Biochemist: The site on bacterial ribosomal protein bS6 sets greasy strand residues beside charged loops. How can one antibody Fv cover the nonpolar surface while satisfying the polar groups around it?

The target sequence: MIIERRCRMHKYEAMVIVKPDLSDEDKKILFKQIDDAIVKNGGQITQSGVWAERRKLYFPIKKFMEGIYYLSAFTAPAAAVKEVRSIFRINENILRVLFTRMDN

The starting Fv: VH: EVQLVQSGAEVKKPGSSVKVSCKASGYTSSFTFMNWVRQAPGQGLEWMGEISSGFGTLFYAQKFQGRVTITADKSTSTAYMELSSLRSEDTAVYYCARLYPNLSRGPEKFYWGQGTTVTVSS VL: DIQMTQSPSSLSASVGDRVTITCRISENIYKNLAWYQQKPGKAPKLLIYAADNLEDGVPSRFSGSGSGTDFTLTISSLQPEDFATYYCQHYFSPPSTFGQGTKLEIK

Computed backbone of the complex, before any changes:
Amino acid sequence: MIIERRCRMHKYEAMVIVKPDLSDEDKKILFKQIDDAIVKNGGQITQSGVWAERRKLYFPIKKFMEGIYYLSAFTAPAAAVKEVRSIFRINENILRVLFTRMDN
Amino acid sequence: EVQLVQSGAEVKKPGSSVKVSCKASGYTSSFTFMNWVRQAPGQGLEWMGEISSGFGTLFYAQKFQGRVTITADKSTSTAYMELSSLRSEDTAVYYCARLYPNLSRGPEKFYWGQGTTVTVSS
Amino acid sequence: DIQMTQSPSSLSASVGDRVTITCRISENIYKNLAWYQQKPGKAPKLLIYAADNLEDGVPSRFSGSGSGTDFTLTISSLQPEDFATYYCQHYFSPPSTFGQGTKLEIK
């Protein structure tokens, strides 16, 4: 028997804090990688962009005192969030990621 | 298109509390920094505190520590600032201000509520 | 603790004059600075955000410059409606404090 995957879609936001010392070209590549990871895992981006260009971190992360804040608003199955979090955690240019579910 | 609408003016007795609300409309995000600022008559702008539920942070200016409580209700897109043990010098206009970039349109900026006048008199 | 020094505290000028107001910050805040205009009995009005971005609806005679620790608001040719108090605000990290203000008066 072939079981077709059926996933309830939820609304999420991901706040991805990235290294502040990336070139403009490397930033574009990284932001595309962030959005692509979400899409490849069954997500649909509704809006994304830079939330804050350069803000102080509340505590240093990987020797950085500030970071670039990138926000992605998307819908996805809940299982996608776990997988996407794992992908972001191993990226050396990502300092921190936070996920929030918007639709309860 | 983001708007912040604050609750109406209040007249309070010394020793009481006031709770000012600030409702956001339009697209909102849990990753905002909602700030509270006040201005007493003839005085400058004074930062009181900041809350972000998405980041899980809450900061108070040291001057107000112990008397101010800032909260947010995600379900209603409303933030609150409560100031207790009111004194005459707490007479001021109280503002909410949200730091929010337009994701498609440029760097982050503050969006301000219209202000709430609080008068503390005997 | 980020400290802000706004100068001058007050100045007198005539319609048509060019004026500058400065804000000096105790540590590098990059471009996390805003400028506000406030008239008596009115709420503050955002003029400039992110150091040098003009808010929609604000006349082009207003401009901001600077990054790091030294920031300037310039009014290229004063108009009668520009006599007001001006504030800078940083928002690099909490507390997101304000300068003490600059009162711009008619000479």

Structural biologist: Every structure and outcome here is a prediction, with no binding measurements behind it. Numbering is sequential along each chain. Antibody residues carry HC (heavy chain) or LC (light chain), and unlabelled residues are the target's. Initially, the heavy chain covers strand residues including Glu13, Met15, Trp51 and Leu71, while the light chain meets the Arg54–Lys56 loop and Glu66.

Biochemist: What does HC T57W + LC F92K do?

Structural biologist: It scores below the start, which remains the running best. HC Trp57 adds contact with Leu57, and LC Lys92 pairs with Glu66. However, the LC Phe92 ring no longer lies along Arg55 and Lys56, and its backbone hydrogen bonds go too. The salt bridge may be poor compensation.

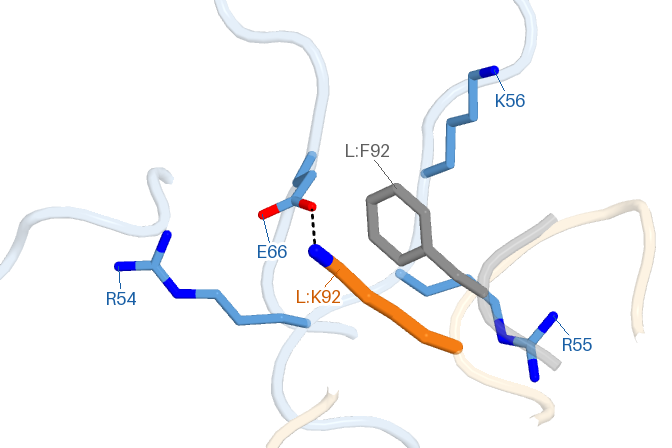
LC F92K beside Arg54, Arg55, Lys56 and Glu66, with the old side chain gray, the new orange and target residues blue. Dashes in these pictures mark polar contacts in a single prediction; only those that persist from model to model count as bonds in the text.

Biochemist: And HC Y27F + LC Y30F?

Structural biologist: Predicted binding is essentially unchanged, so the start stays. Removing the hydroxyls costs hydrogen bonds from HC position 27 to Glu13 and from LC position 30 to Arg54 and Glu66. LC Phe30 still rests against the latter pair, suggesting the ring matters more than its hydroxyl.

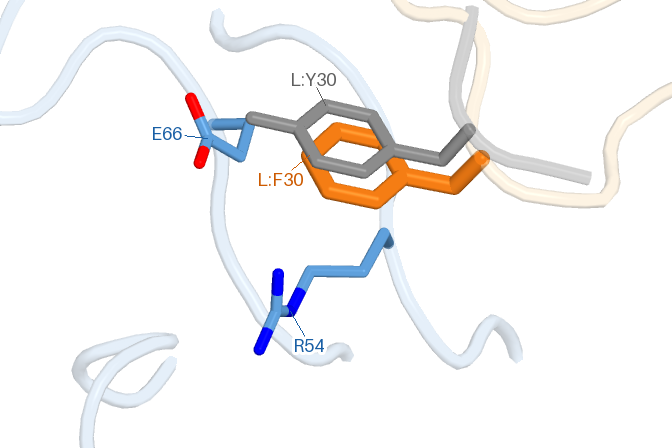
LC Y30F with Arg54 and Glu66.

Biochemist: What about HC Y27L + LC P94V?

Structural biologist: A predicted gain, making this the running best. HC Leu27 gives up the tyrosine's bond to Glu13, while LC Val94, in CDR-L3, just brushes Tyr58. HC Glu108 pairs with Arg55, but it also did so in the previous step, so the contacts leave the gain unexplained.

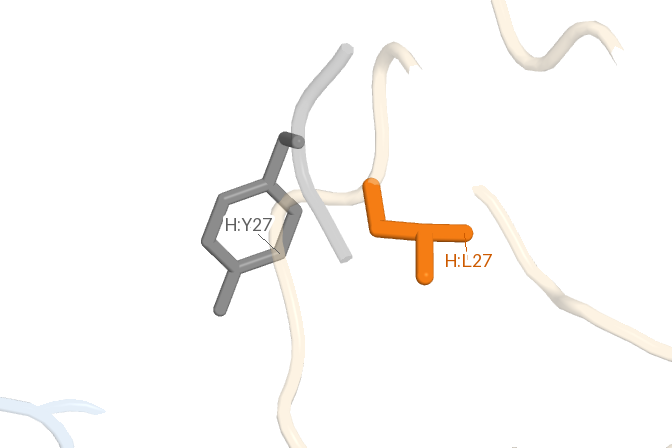
HC Y27L, with the old binder overlaid on the new pose and no target residue close enough to draw.

Biochemist: How does HC F33H + HC P107T + HC E108N fare?

Structural biologist: It is favored by the calculation, and all three mutations carry forward. HC His33 touches Arg55 as well as Trp51. In CDR-H3, HC Thr107 approaches Val50 and Trp51, and HC Asn108 trades the Arg55 salt bridge for a hydrogen bond to the Trp51 backbone. Closer engagement of that strand may help, though no mutation is isolated.

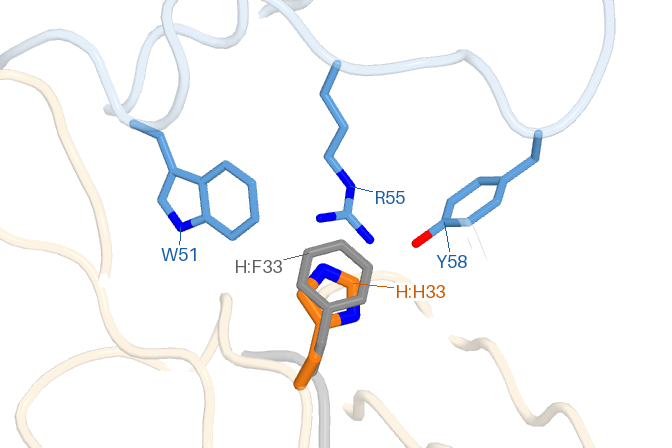
HC F33H with Trp51, Arg55 and Tyr58.

Biochemist: Then HC F59Q + HC L99I + HC N108D?

Structural biologist: A large predicted loss, so we discard it. HC Gln59 only grazes Tyr58, where phenylalanine sat firmly, and HC Ile99 loses its light touch on Trp51 and Arg55. HC Asp108 drops the Trp51 backbone bond, possibly because a carboxylate cannot donate hydrogen bonds as an amide can.

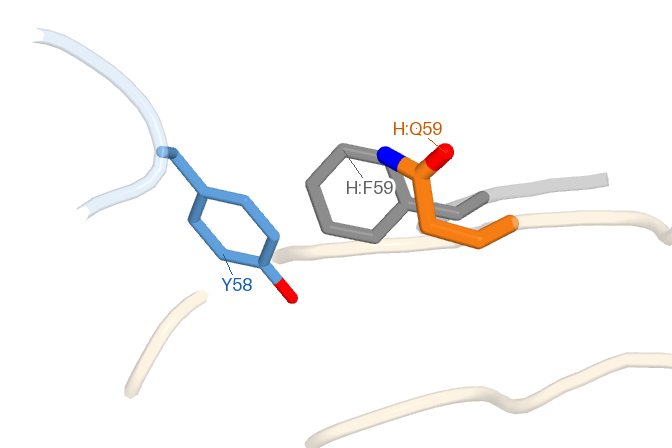
HC F59Q with Tyr58.

Biochemist: What follows from HC T28S + HC F31L + LC S93R?

Structural biologist: This scores far below the running best. HC Phe31, in CDR-H1, nestled among Glu13, Met15, Leu71, Leu98 and Thr100, whereas leucine finds no stable contact. The neighboring serines also release Glu13. HC Ser28 gains contact with Thr100 and Met102, and LC Arg93 stays against Lys56, so the missing ring is the likeliest cause.

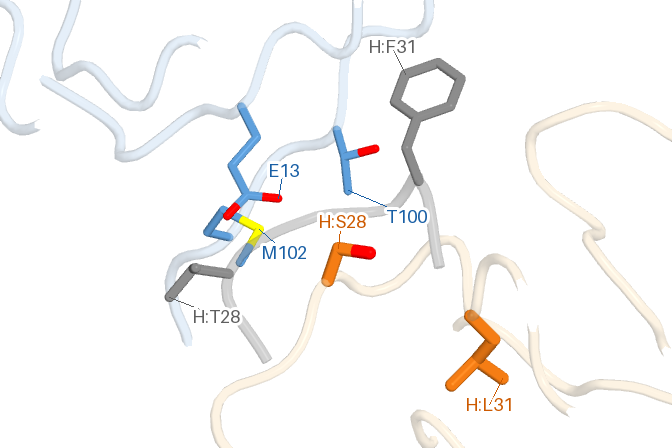
HC F31L and HC T28S near Glu13, Thr100 and Met102, with the old binder overlaid on the new pose.

Biochemist: And HC T57F + LC Y30R?

Structural biologist: It is strongly disfavored by the calculation. The pose shifts, with HC Phe57 leaving Tyr58 for Met15, Trp51, Tyr69 and Leu98. LC Arg30 abandons Arg54 and Glu66 to pair with Asp24 and Glu53, near the like-charged Lys27. These contacts apparently cannot replace the original arrangement.

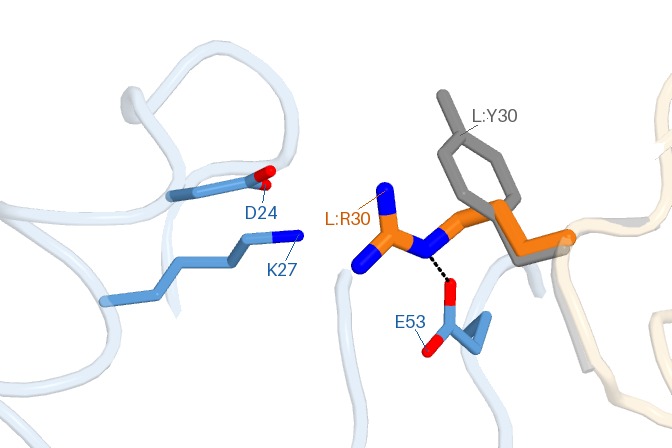
LC Y30R near Asp24, Lys27 and Glu53, with the old binder overlaid on the new pose.

Biochemist: What happens with HC S30T + HC G54Y?

Structural biologist: They are predicted to diminish binding sharply. HC Ser30 hydrogen-bonded to Glu13 and Thr100, but threonine makes no lasting contact. HC Tyr54, replacing a glycine at the fringe, now reaches Glu13, Met15 and Thr100, and may crowd CDR-H1.

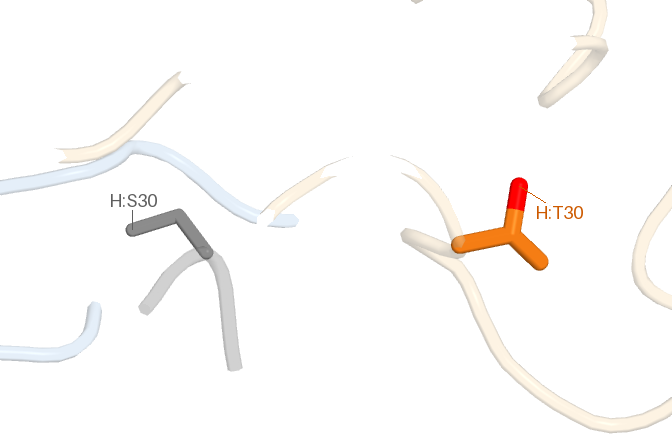
HC S30T, with the old binder overlaid on the new pose and no target residue close enough to draw.

Biochemist: How about HC F31V + HC P101V?

Structural biologist: The predicted loss is large. The complex cannot be placed reliably, so new contacts are unknown. The mutations remove the ring beside Met15 and Leu71 and the proline against Trp51. As with leucine, a smaller aliphatic group at HC position 31 seems inadequate.

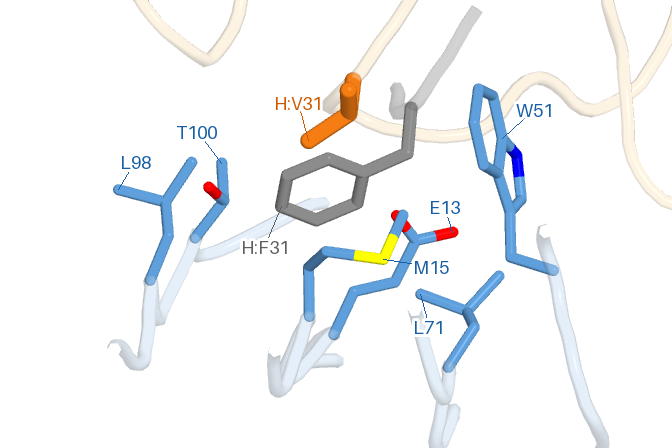
HC F31V with Glu13, Met15, Trp51, Leu71, Leu98 and Thr100.

Biochemist: And HC H33F + LC F92W?

Structural biologist: This is predicted to boost binding and becomes the running best. The restored HC Phe33 keeps histidine's partners, Trp51 and Arg55. LC Trp92 covers Arg54, Arg55, Lys56 and Glu66 as phenylalanine did, though without the Lys56 backbone bond. Its broader ring may suit those long side chains. Meanwhile, HC Thr107 forms a backbone hydrogen bond with Val50, and HC Pro101 reaches Leu71.

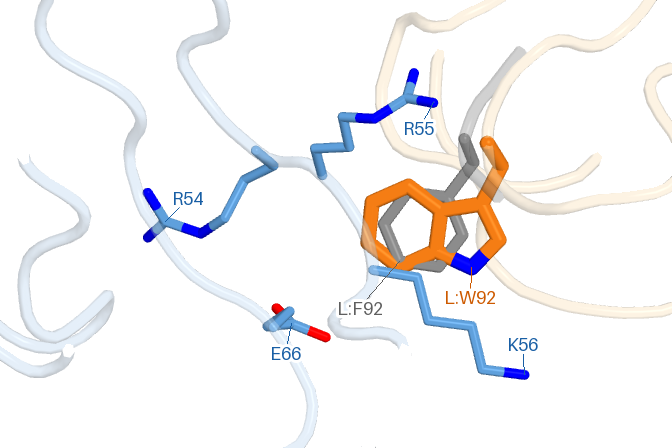
LC F92W with Arg54, Arg55, Lys56 and Glu66.

Biochemist: What does HC F33W + LC Y91Q give?

Structural biologist: A predicted loss, so neither is kept. HC Trp33 holds Trp51 but exchanges Arg55 for Met15, and HC Phe31 loses its backbone bond to Trp51. LC Gln91 preserves the backbone bond to Arg55. The indole may be too bulky, although losing the tyrosine could also matter.

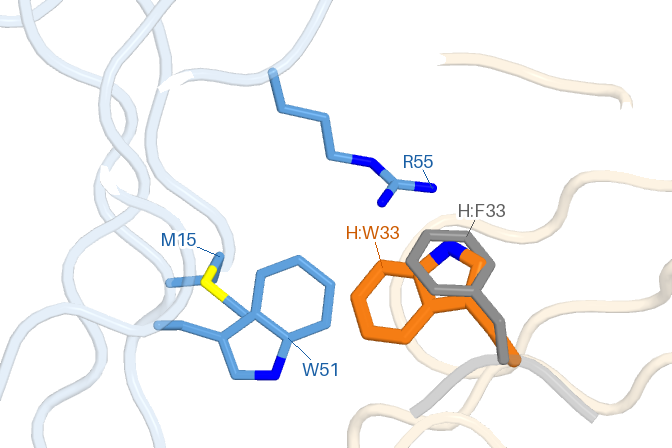
HC F33W with Met15, Trp51 and Arg55.

Biochemist: Then HC F55N + HC F59V?

Structural biologist: The pair scores below the running best. HC Phe55, in CDR-H2, covered Met15, Tyr69 and Leu98, while asparagine merely skims Arg96 and Leu98. HC Val59 still meets Tyr58. Uncovering the greasy patch probably outweighs new polar contacts from HC Glu50.

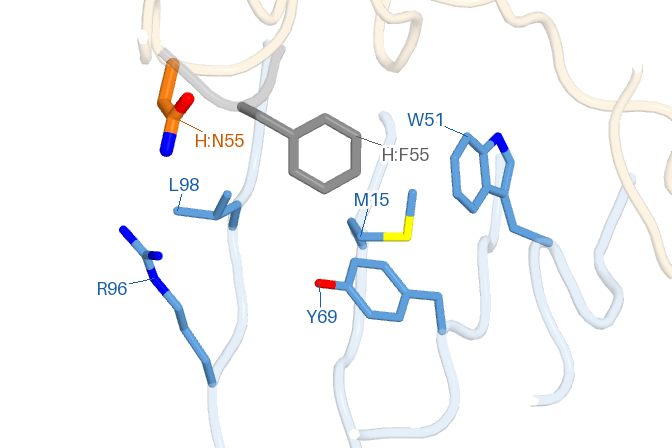
HC F55N with Met15, Trp51, Tyr69, Arg96 and Leu98.

Biochemist: What about HC S29N + HC N108W?

Structural biologist: The calculation disfavors it heavily. HC Asn29 loses serine's hydrogen bond to Glu13. HC Trp108 keeps the Trp51 backbone bond and spreads onto Ala52 and Arg55, but HC Phe31 and HC Leu99 lose interactions with Trp51. The added bulk may unsettle its neighbors.

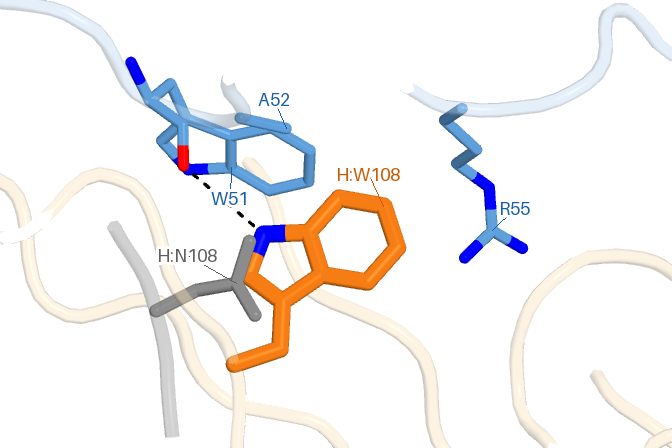
HC N108W with Trp51, Ala52 and Arg55.

Biochemist: And HC S30K + HC F33Y + HC P101V?

Structural biologist: Predicted binding falls steeply. HC Lys30 reaches the Arg101 backbone but forfeits serine's side-chain bonds to Glu13 and Thr100. HC Tyr33 keeps the same partners, while HC Val101 loses Leu71. CDR-H3 also surrenders its bonds to the Val50 and Trp51 backbone, so the damage may be shared.

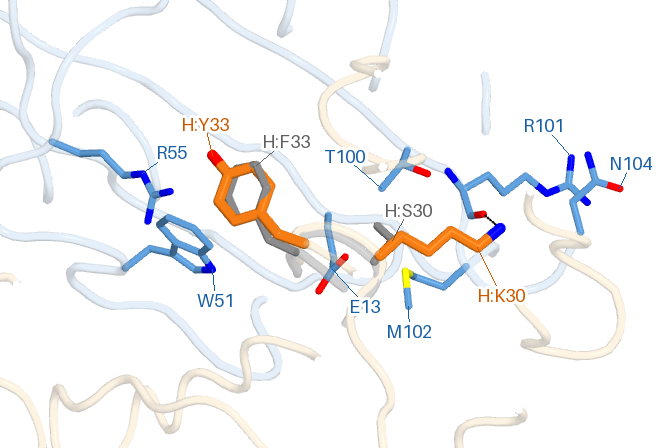
HC S30K and HC F33Y with Glu13, Trp51, Arg55, Thr100, Arg101, Met102 and Asn104.

Biochemist: How does HC F59V + HC L103S do?

Structural biologist: It scores well below the running best. HC Leu103 lay across Gln47, Ser48, Gly49, Trp51 and Leu71, and serine holds none of them. HC Val59 again touches Tyr58. That mutation accompanied a milder loss earlier, which points toward the missing leucine.

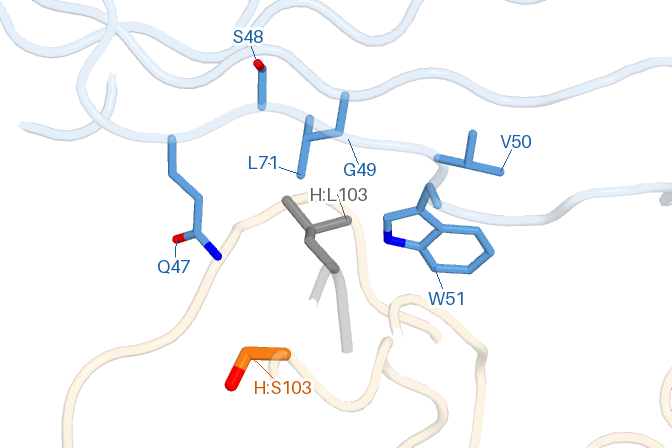
HC L103S with Gln47, Ser48, Gly49, Val50, Trp51 and Leu71.

Biochemist: What of HC S29T + HC L99I + LC Y30R?

Structural biologist: A large predicted loss. HC Thr29 retains the Glu13 bond and HC Ile99 still touches Trp51, though the CDR-H3 bond to Val50 disappears. LC Arg30 pairs with Glu66 but sits beside Arg54. In both poses, then, this arginine meets a positive neighbor, and repulsion may contribute.

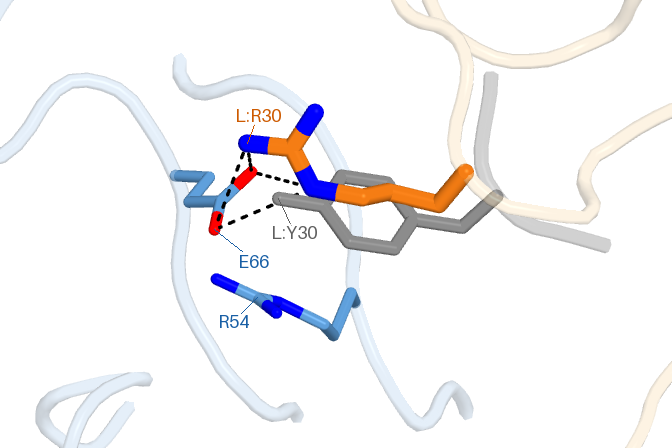
LC Y30R with Arg54 and Glu66.

Biochemist: And HC N108Q + LC W92Y?

Structural biologist: It scores about level with the running best, which stays. HC Gln108 touches Trp51 without the backbone bond, so that bond may be dispensable. LC Tyr92 keeps a ring along Arg54, Arg55 and Lys56 and hydrogen-bonds to Glu66 and the Lys56 backbone, perhaps compensating.

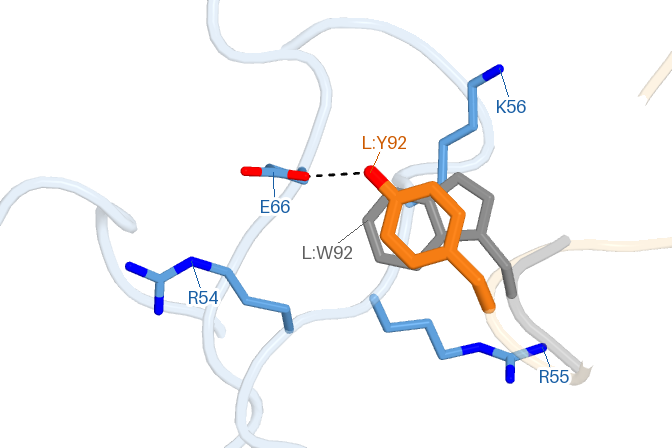
LC W92Y with Arg54, Arg55, Lys56 and Glu66.

Biochemist: What comes of HC F55T + HC L103H?

Structural biologist: It is predicted to diminish binding greatly. HC Thr55 retains Leu98 but leaves Met15 and Tyr69, and HC His103 loses Ser48 and Trp51. Both put more polar groups where hydrophobic side chains covered the strands, a plausible cause.

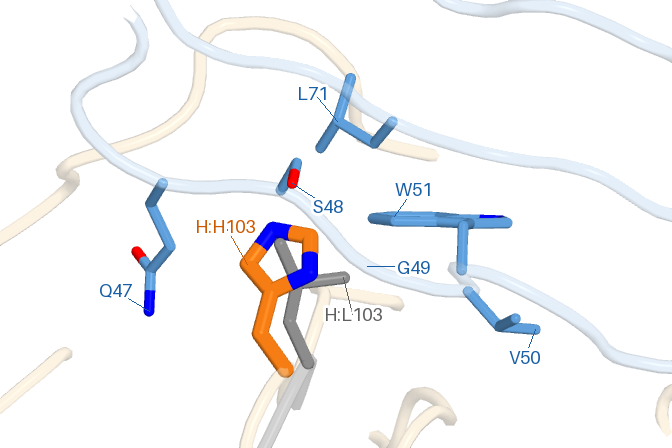
HC L103H with Gln47, Ser48, Gly49, Val50, Trp51 and Leu71.

Biochemist: Which design is best overall?

Structural biologist: The one carrying HC Y27L + HC P107T + HC E108N + LC F92W + LC P94V. It scores far above the start, with a confidently predicted interface.

Its sequence: VH: EVQLVQSGAEVKKPGSSVKVSCKASGLTSSFTFMNWVRQAPGQGLEWMGEISSGFGTLFYAQKFQGRVTITADKSTSTAYMELSSLRSEDTAVYYCARLYPNLSRGTNKFYWGQGTTVTVSS VL: DIQMTQSPSSLSASVGDRVTITCRISENIYKNLAWYQQKPGKAPKLLIYAADNLEDGVPSRFSGSGSGTDFTLTISSLQPEDFATYYCQHYWSVPSTFGQGTKLEIK

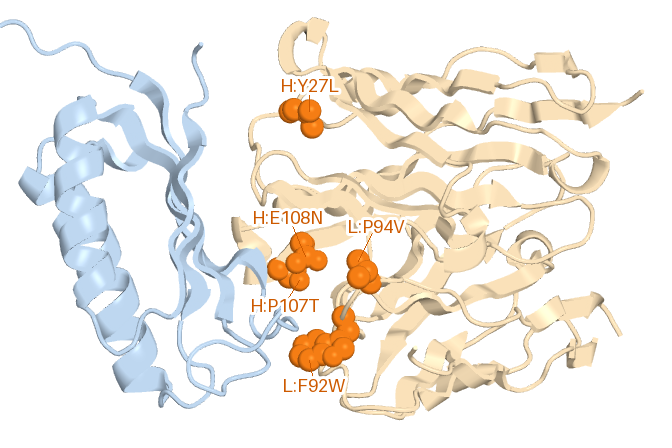
The whole final complex, with the target pale blue, the binder pale orange and side chains differing from the start as orange spheres.

Biochemist: So what does this target want from a binder?

Structural biologist: The predictions favor hydrophobic cover on the strands: HC Phe31 and HC Phe55 around Met15 and Leu98, HC Pro101 and HC Leu103 over Trp51 and Leu71, and HC Phe33 between Trp51 and Arg55. They favor small serines at HC 29 and 30 for Glu13, and threonine at HC 107 with a neutral amide at HC 108 beside the Val50–Trp51 strand. The charged loops appear to prefer aromatic rings, at LC 30 and 92 and at HC 59 against Tyr58.

Because the mutations came in groups, individual preferences are inferences. The patterns to avoid are smaller or polar replacements for the hydrophobic anchors, positive charges at LC 30 or 92, and bulky rings at HC 54, 57 or 108.